Client: The site is a patch of beta strands and loops where oily side chains sit beside charged ones. How does a nanobody cover the first kind without stranding the second? The target is the ATP synthase epsilon chain from Negativicutes.

Target sequence: MATIKLEIVSPDKVVYSADIDMLIVRSTDGELGILPHHAPLVTGLVPHAMRVKMEGTEKLVAVGGGFMEVQPEKISVLASVAELPEDIDADRAP

Starting nanobody: DVQLVESGGGLVQPGGSLRLSCAASESIVGINIMAWYRQGPGEQRELVAVIFARGRIGYADSVKGRFTISRDNAKNMVYLLMSNLRPEDTAVYYCNRGYGGPWGQGTQVTVSS

Folding the sequences together gives this model.
């Protein structure tokens, strides 16, 4: 089975880049699952934790909104803010 | 490193129009994502519009129907045409590439009667 390249970027950096088995996102029109060779699309993303599946594991990447472009072999995500959930779990400073 | 320079901002009355420009120091042909953001006083930076290399475009709901993003690969330019401007569009507007690029200086847009 093929993988699909995922690249999640913010203006400052590449937040996440890997070959993955599946991406699950929440778009403005609802939840989408993206597999390799998915038909081309562009959609807006609401704030949520994206689910990145690969080799029997799942990684979460929080995004504060953005846009996603899907091509058959590549997913590109532009996020205003993106971070890994372990980085989010720092207690809020008073 | 590509440098991005925003220009075209200014003071405009409600209902007016402005065209913002984003000049890139290098070719943008290979840059998949170009976007405009804005930041109002005391606010978080907000994604306004995106244009992908294949010409697909996304707009924030707050500007849809009023703003138009475009790119001119031959001139290494990205534009934001703003029409029917409202006071809530007042912000510093920033152009950015989607991959690892730094923020530019921005261009101030002020909509006031």
């Amino acid at each position: 089975m093929a993988t699909i390249k995922l690249e999640i970027v913010s203006p400052d950096k590449v937040v996440y880049s890997a070959d993955i088995d599946m991406l699950i996102v929440r778009s403005t029109d609802g939840e989408l699952g993206i597999l390799p060779h998915h038909a081309p699309l562009v959609t807006g993303l609401v704030p949520h934790a994206m689910r990145v599946k690969m080799e029997g594991t799942e990684k979460l990447v929080a995004v504060g909104g953005g846009f996603m472009e899907v091509q058959p072999e590549k997913i590109s995500v532009l996020a205003s803010v993106a971070e890994l959930p372990e980085d989010i779990d720092a207690d809020r400073a008073p | 490193d590509v440098q991005l320079v925003e220009s075209g901002g200014g003071l405009v009355q409600p209902g007016g129009s402005l065209r913002l420009s984003c000049a890139a120091s290098e070719s943008i042909v290979g840059i998949n994502i170009m976007a405009w953001y804005r930041q109002g006083p005391g606010e978080q930076r907000e994604l306004v519009a995106v244009i992908f290399a294949r010409g697909r475009i996304g707009y924030a709901d707050s500007v849809k129907g009023r703003f138009t993003i475009s790119r001119d690969n031959a001139k290494n330019m990205v534009y934001l045409l703003m029409s029917n401007l409202r006071p809530e569009d007042t912000a510093v507007y920033y152009c950015n590439r989607g991959y690892g690029g730094p923020w530019g200086q921005g261009t101030q847009v002020t909509v006031s009667s």

Consultant: Numbering runs sequentially along each chain, with no antibody scheme. Initially, binder I33, L47 and V50 meet target L78, the latter two also reaching F67. The binder's CDR2 loop faces target P40, V42, E69 and Q71, while its framework Y37 and W103 rest against target P11. Every structure and binding change here is a computed prediction, unconfirmed by measurement. Each design is compared with the parent, meaning the best so far.

Client: I only have budget for mutations that improve predicted binding. Does R54S qualify?

Consultant: It qualifies; predicted binding goes up. In CDR2, the long arginine lies against target Q71, whereas serine hydrogen-bonds to target E69. A short hydroxyl side chain seems well placed to satisfy that carboxylate. This design becomes the parent.

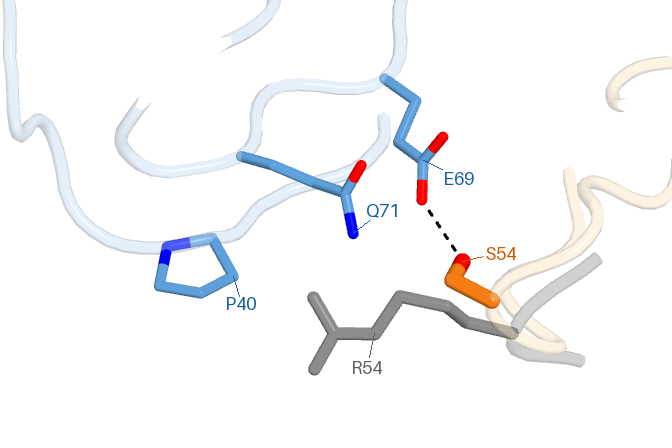
R54S near target P40, E69 and Q71, with the old side chain gray, the new one orange and target residues blue. These views use one predicted model apiece and draw its polar contacts as dashes; the discussion ignores those that don't recur across predictions.

Client: Tell me whether G58W raises, lowers or preserves binding.

Consultant: It lowers predicted binding sharply. This CDR2 glycine only grazes target V42 and F67, and with tryptophan no reliable binding arrangement emerges. There may be no room for a large ring, however oily the neighbors.

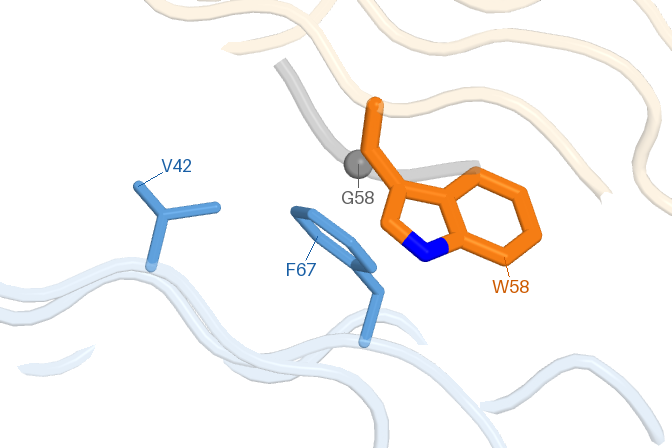
G58W beside target V42 and F67.

Client: I need something at least as good as the parent. Does N32S/R56H clear that bar?

Consultant: No, it is predicted to fall short. In CDR1, serine loses the asparagine's hydrogen bond to target S76. In CDR2, histidine keeps target V42 but gives up P40 and trades a salt bridge with E69 for a hydrogen bond. Binder F52 also loses target V42. New contacts from binder N96 to target P11 and binder G100 to target D12 apparently don't compensate. Either mutation could be responsible.

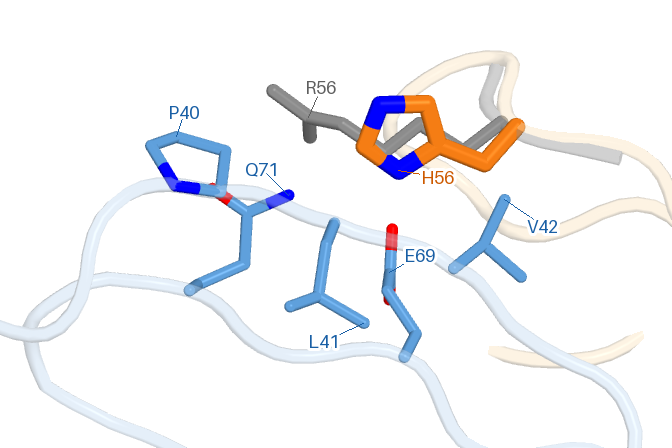
R56H with target P40, V42 and E69.

Client: Say we engineer in F52N/Y99E. Gain, loss or no real change?

Consultant: A large predicted loss, with no dependable pose. In the parent, F52 of CDR2 covers target V42 and E69, and Y99 of CDR3 lies along target V9, K13 and V14. Replacing both rings with polar groups probably sacrifices nonpolar contact, though their shares can't be separated.

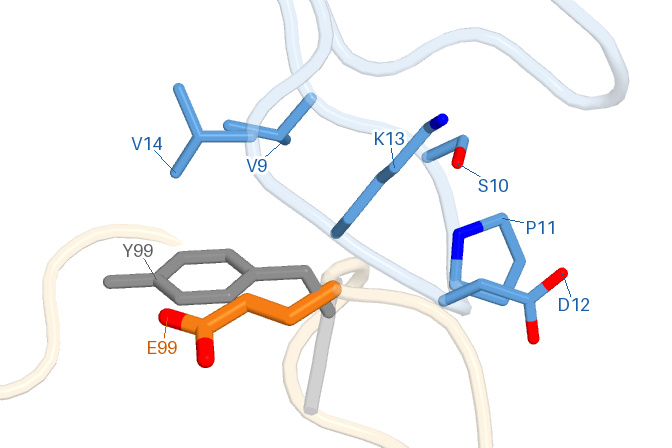
Y99E, laid onto the parent's pose, near target V9, K13 and V14.

Client: Does G58I/G100K undermine what the parent does well?

Consultant: Yes, severely, in the prediction, and the complex cannot be placed with confidence. Position 58 again gains bulk beside target V42 and F67. In CDR3, the parent's G100 makes a backbone-to-backbone hydrogen bond with target P11, a close approach that lysine might disturb.

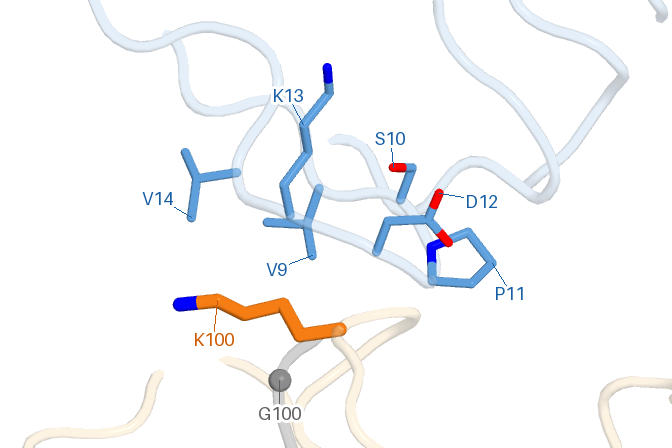
G100K by target S10, P11 and D12.

Client: What's the effect of I57F/Y99G?

Consultant: Positive, and strongly so in the prediction. CDR2 position 57 only brushes target V42 with either side chain. At 99, the tyrosine's contacts with target V9, K13 and V14 give way to a backbone hydrogen bond with S10, and binder N96 gains contact with target P11. Glycine may let CDR3 settle against the target backbone, but neither mutation is tested alone. Both carry forward into the new parent.

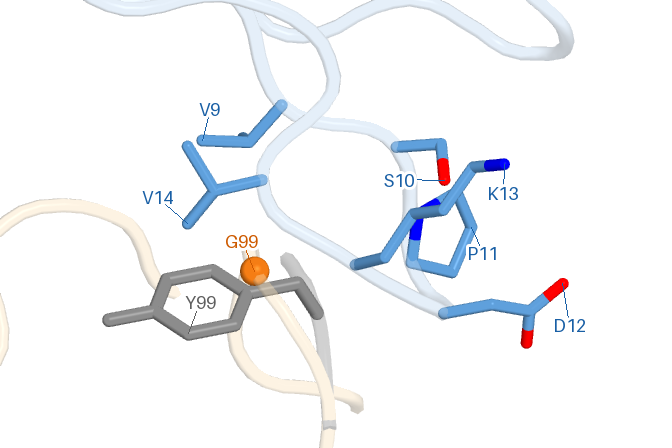
Y99G with target V9, S10, K13 and V14.

Client: Would I33L/G99D earn a place in my budget?

Consultant: It wouldn't; predicted binding goes down. In CDR1, leucine meets target L78 just as isoleucine does. Aspartate at 99 loses the backbone bond to target S10 and merely skims the stretch from S10 to V14. That lost bond is the more visible suspect, since the nearby target K13 offers no salt bridge in return.

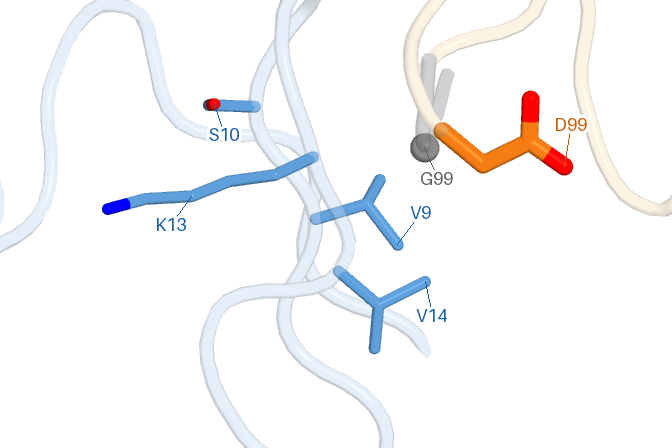
G99D near target S10, K13 and V14.

Client: Does F52Y/S54K raise, lower or preserve binding?

Consultant: It lowers it greatly, by prediction. Tyrosine keeps target V42 and E69 but loses S76, which F52 reaches in this parent. Lysine gives up the serine's hydrogen bond and hardly engages target E69 or Q71. Opposite charges are apparently of little use unless the geometry brings them together.

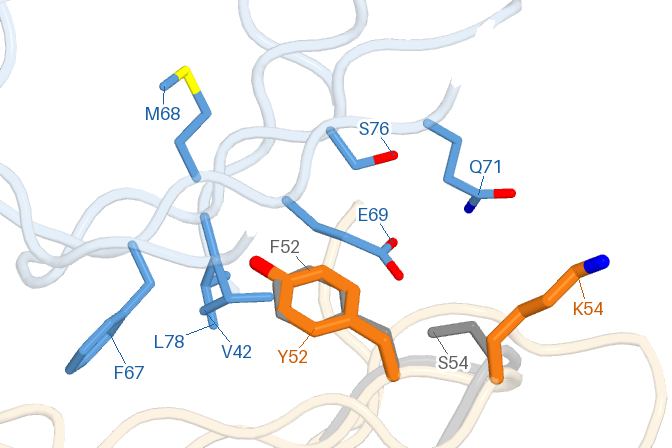
F52Y/S54K among target V42, E69, Q71 and S76.

Client: Is G98Q at least as good as the parent?

Consultant: No, it is expected to fall short. This CDR3 glycine has only glancing contact with target V9 and S10, while glutamine presses against V9, P11 and L78. The extra contact doesn't explain the decline. Perhaps the loop needs glycine's flexibility, or a polar amide is unwelcome among those nonpolar groups.

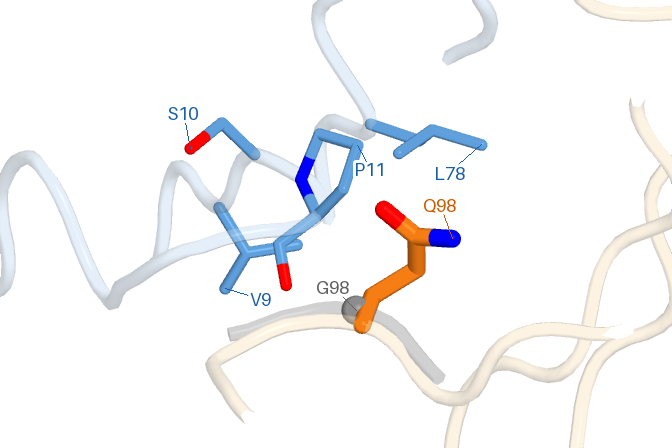
G98Q with target V9, P11 and L78.

Client: Suppose we build F57K/G99Y. Gain, loss or no change?

Consultant: A predicted loss. Lysine at 57 stays at the fringe of target V42. The restored tyrosine regains target V9, K13 and V14 but forfeits the backbone bond to S10. That fits a preference for glycine at 99, although removing F57 could also contribute.

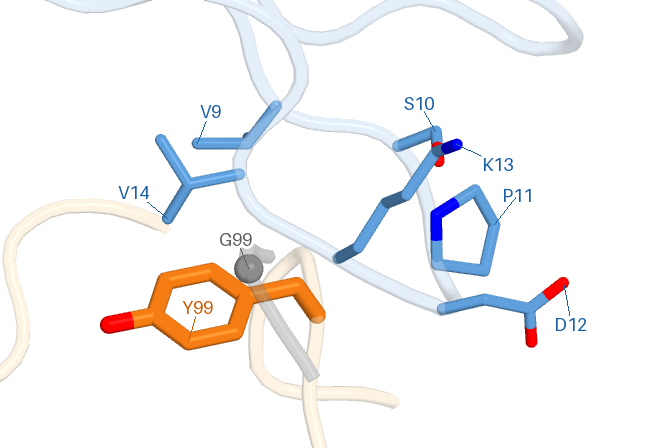
G99Y with target V9, S10, K13 and V14.

Client: Does S54H/F57I undercut the parent?

Consultant: Yes, heavily, as modelled. Histidine lies against target Q71, as the original arginine did, and the hydrogen bond to E69 goes. Position 57 remains marginal to target V42. Binder W103 gains a hydrogen bond to target D12, which evidently isn't enough. The contacts point toward 54, without clearing 57.

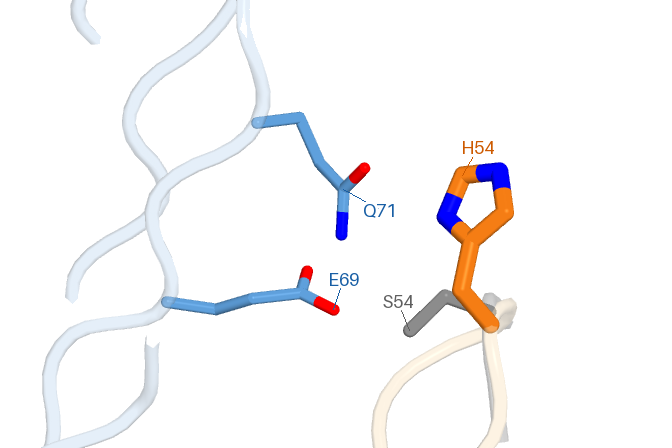
S54H between target E69 and Q71.

Client: What does F52H/N96L do to binding?

Consultant: Negative, markedly so in the prediction, and no trustworthy pose results. The parent's F52 spans target V42, E69 and S76, and its N96, in CDR3, sits against target P11. Histidine is smaller and more polar than phenylalanine, so it may cover that patch poorly. Leucine's own effect can't be read from this pair.

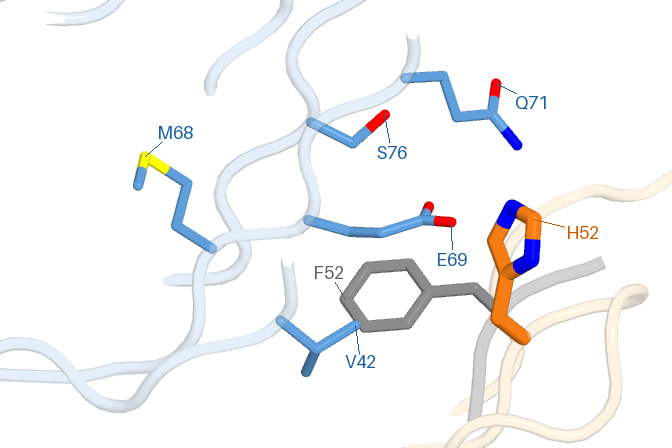
F52H near target V42, E69 and S76.

Client: Does S54R/R56E qualify for the budget?

Consultant: It doesn't; predicted binding drops steeply. Arginine at 54 returns to target Q71 and abandons the hydrogen bond to E69. Glutamate at 56 keeps target V42 but loses P40 and the salt bridge. Target E69 thus loses both polar partners and acquires a like-charged neighbor, so moving the arginine along the loop seems no substitute.

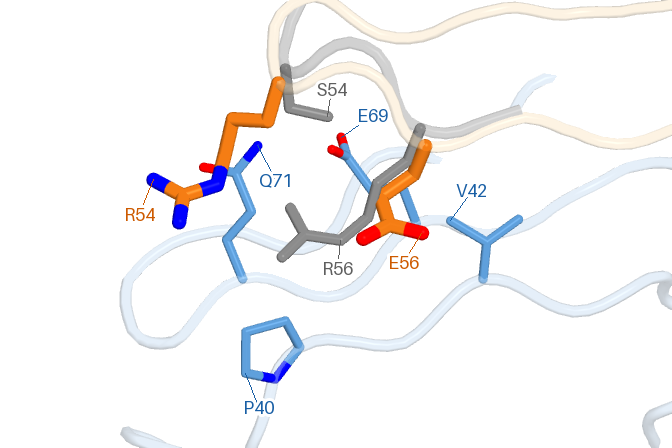
S54R/R56E with target P40, V42, E69 and Q71.

Client: Is binding raised, lowered or preserved by Y59M/N96I?

Consultant: Raised, according to the prediction. CDR2 position 59 makes only faint contact with target F67 before and after. Isoleucine at 96 keeps the contact with target P11, and a hydrocarbon side chain plausibly suits the proline ring better than an amide. Binder W103 also gains a hydrogen bond to target D12. Credit belongs to the pair, and this design becomes the parent.

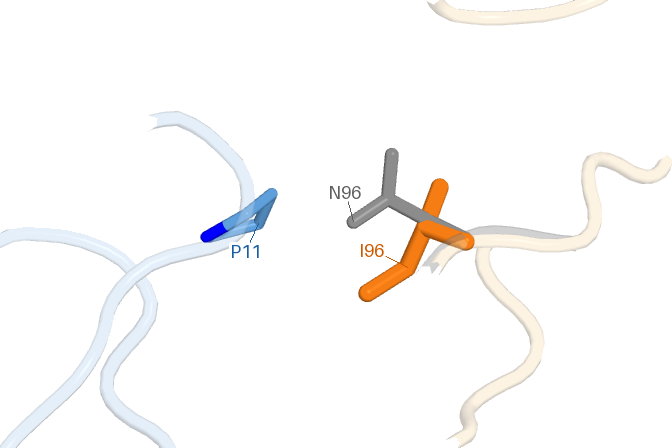
N96I against target P11.

Client: Does F52I match or beat that parent?

Consultant: No, it is predicted to fall far short, and the model finds no convincing pose. This mutation stands alone, so it isolates the ring that covers target V42, E69 and S76. Isoleucine is hydrophobic too, which suggests that shape matters here as well as oiliness.

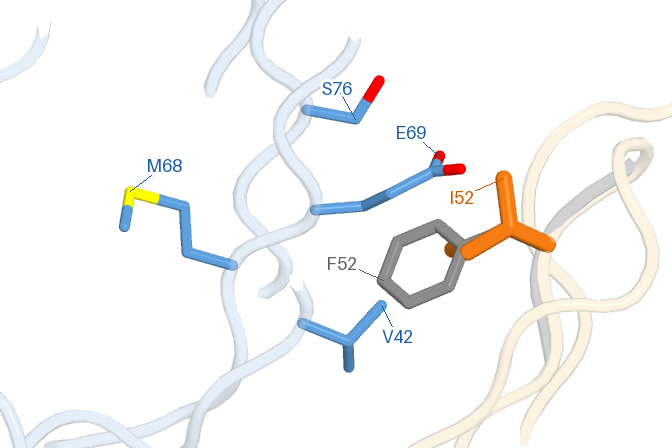
F52I by target V42, E69 and S76.

Client: And if we engineer in F52L, is it a gain, a loss or no change?

Consultant: A large predicted loss. Leucine retains target E69 but no longer reaches V42 or S76, and binder R56 loses target P40. The flat phenyl ring seems both to span the patch and to help position its neighbor.

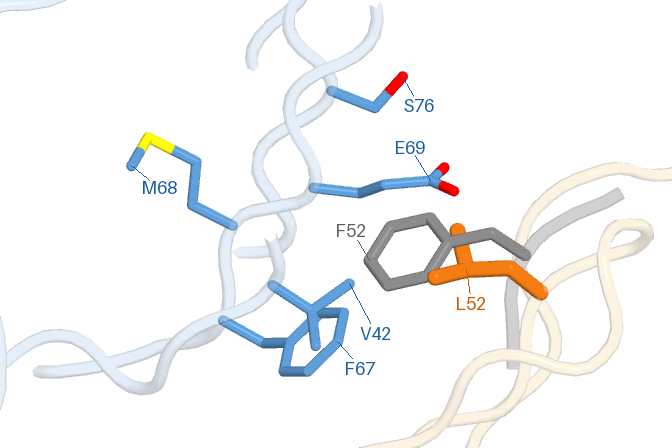
F52L with target V42, E69 and S76.

Client: Does N32T/F57L undermine the parent?

Consultant: Yes, it is expected to. Threonine only skims target K74 and S76, losing the asparagine's hydrogen bond to S76, while position 57 remains peripheral to target V42. Like serine, threonine may be too short to make that bond, though neither is tried alone.

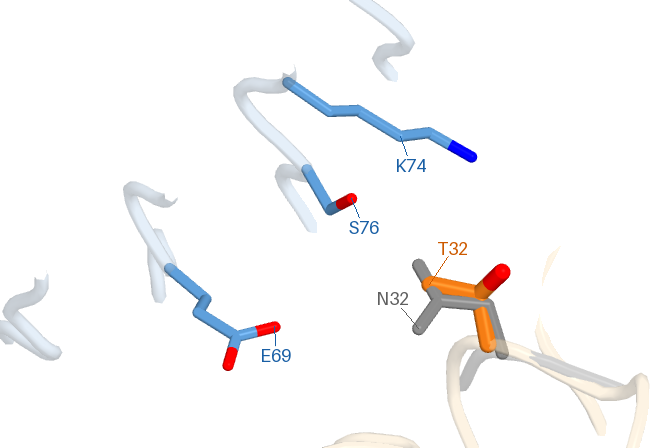
N32T near target K74 and S76.

Client: What's the effect of I33F/S54N?

Consultant: Negative, by a wide predicted margin, with the binder's placement left uncertain. In the parent, I33 nestles against target L78 and S54 hydrogen-bonds to target E69. A phenyl ring could crowd the first contact and a longer amide could misalign the second, but neither cause is established.

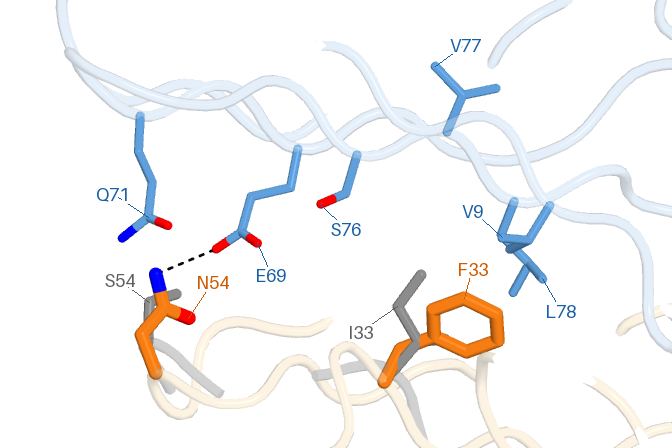
I33F/S54N near target E69, S76 and L78.

Client: Which design comes out best overall, and what does this target want?

Consultant: The best carries R54S/I57F/Y59M/N96I/Y99G. It is predicted to bind far better than the start, with a confidently modelled interface.

Final sequence: DVQLVESGGGLVQPGGSLRLSCAASESIVGINIMAWYRQGPGEQRELVAVIFASGRFGMADSVKGRFTISRDNAKNMVYLLMSNLRPEDTAVYYCIRGGGGPWGQGTQVTVSS

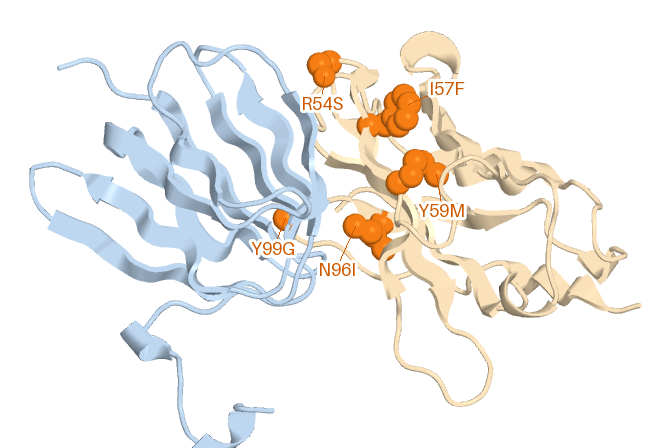
The whole final complex, with the target pale blue, the binder pale orange and side chains that differ from the start as orange spheres.

Consultant: The predictions favor a nonpolar center, with binder I33, L47 and V50 over target L78, and the latter two also over F67. Beside it, they favor phenylalanine at binder 52, spanning target V42, E69 and S76. Target E69 is best served by a short hydrogen-bond donor, binder S54, and a salt bridge from binder R56. Binder N32 supplies an amide for target S76.

Around target P11, they favor binder Y37, I96 and W103, with the tryptophan also bonding to target D12. Binder glycines 99 and 100 make backbone hydrogen bonds to target S10 and P11. Binder F57 and M59 arrive in improved pairs but make little contact, so their value is uncertain.

The predictions argue against replacing binder F52, lengthening the side chain at 54, putting an acid at 56, or adding bulk at glycines 58 and 98 through 100, though several of those warnings rest on paired mutations. They favor close fit and well-placed hydrogen bonds over simply adding contact.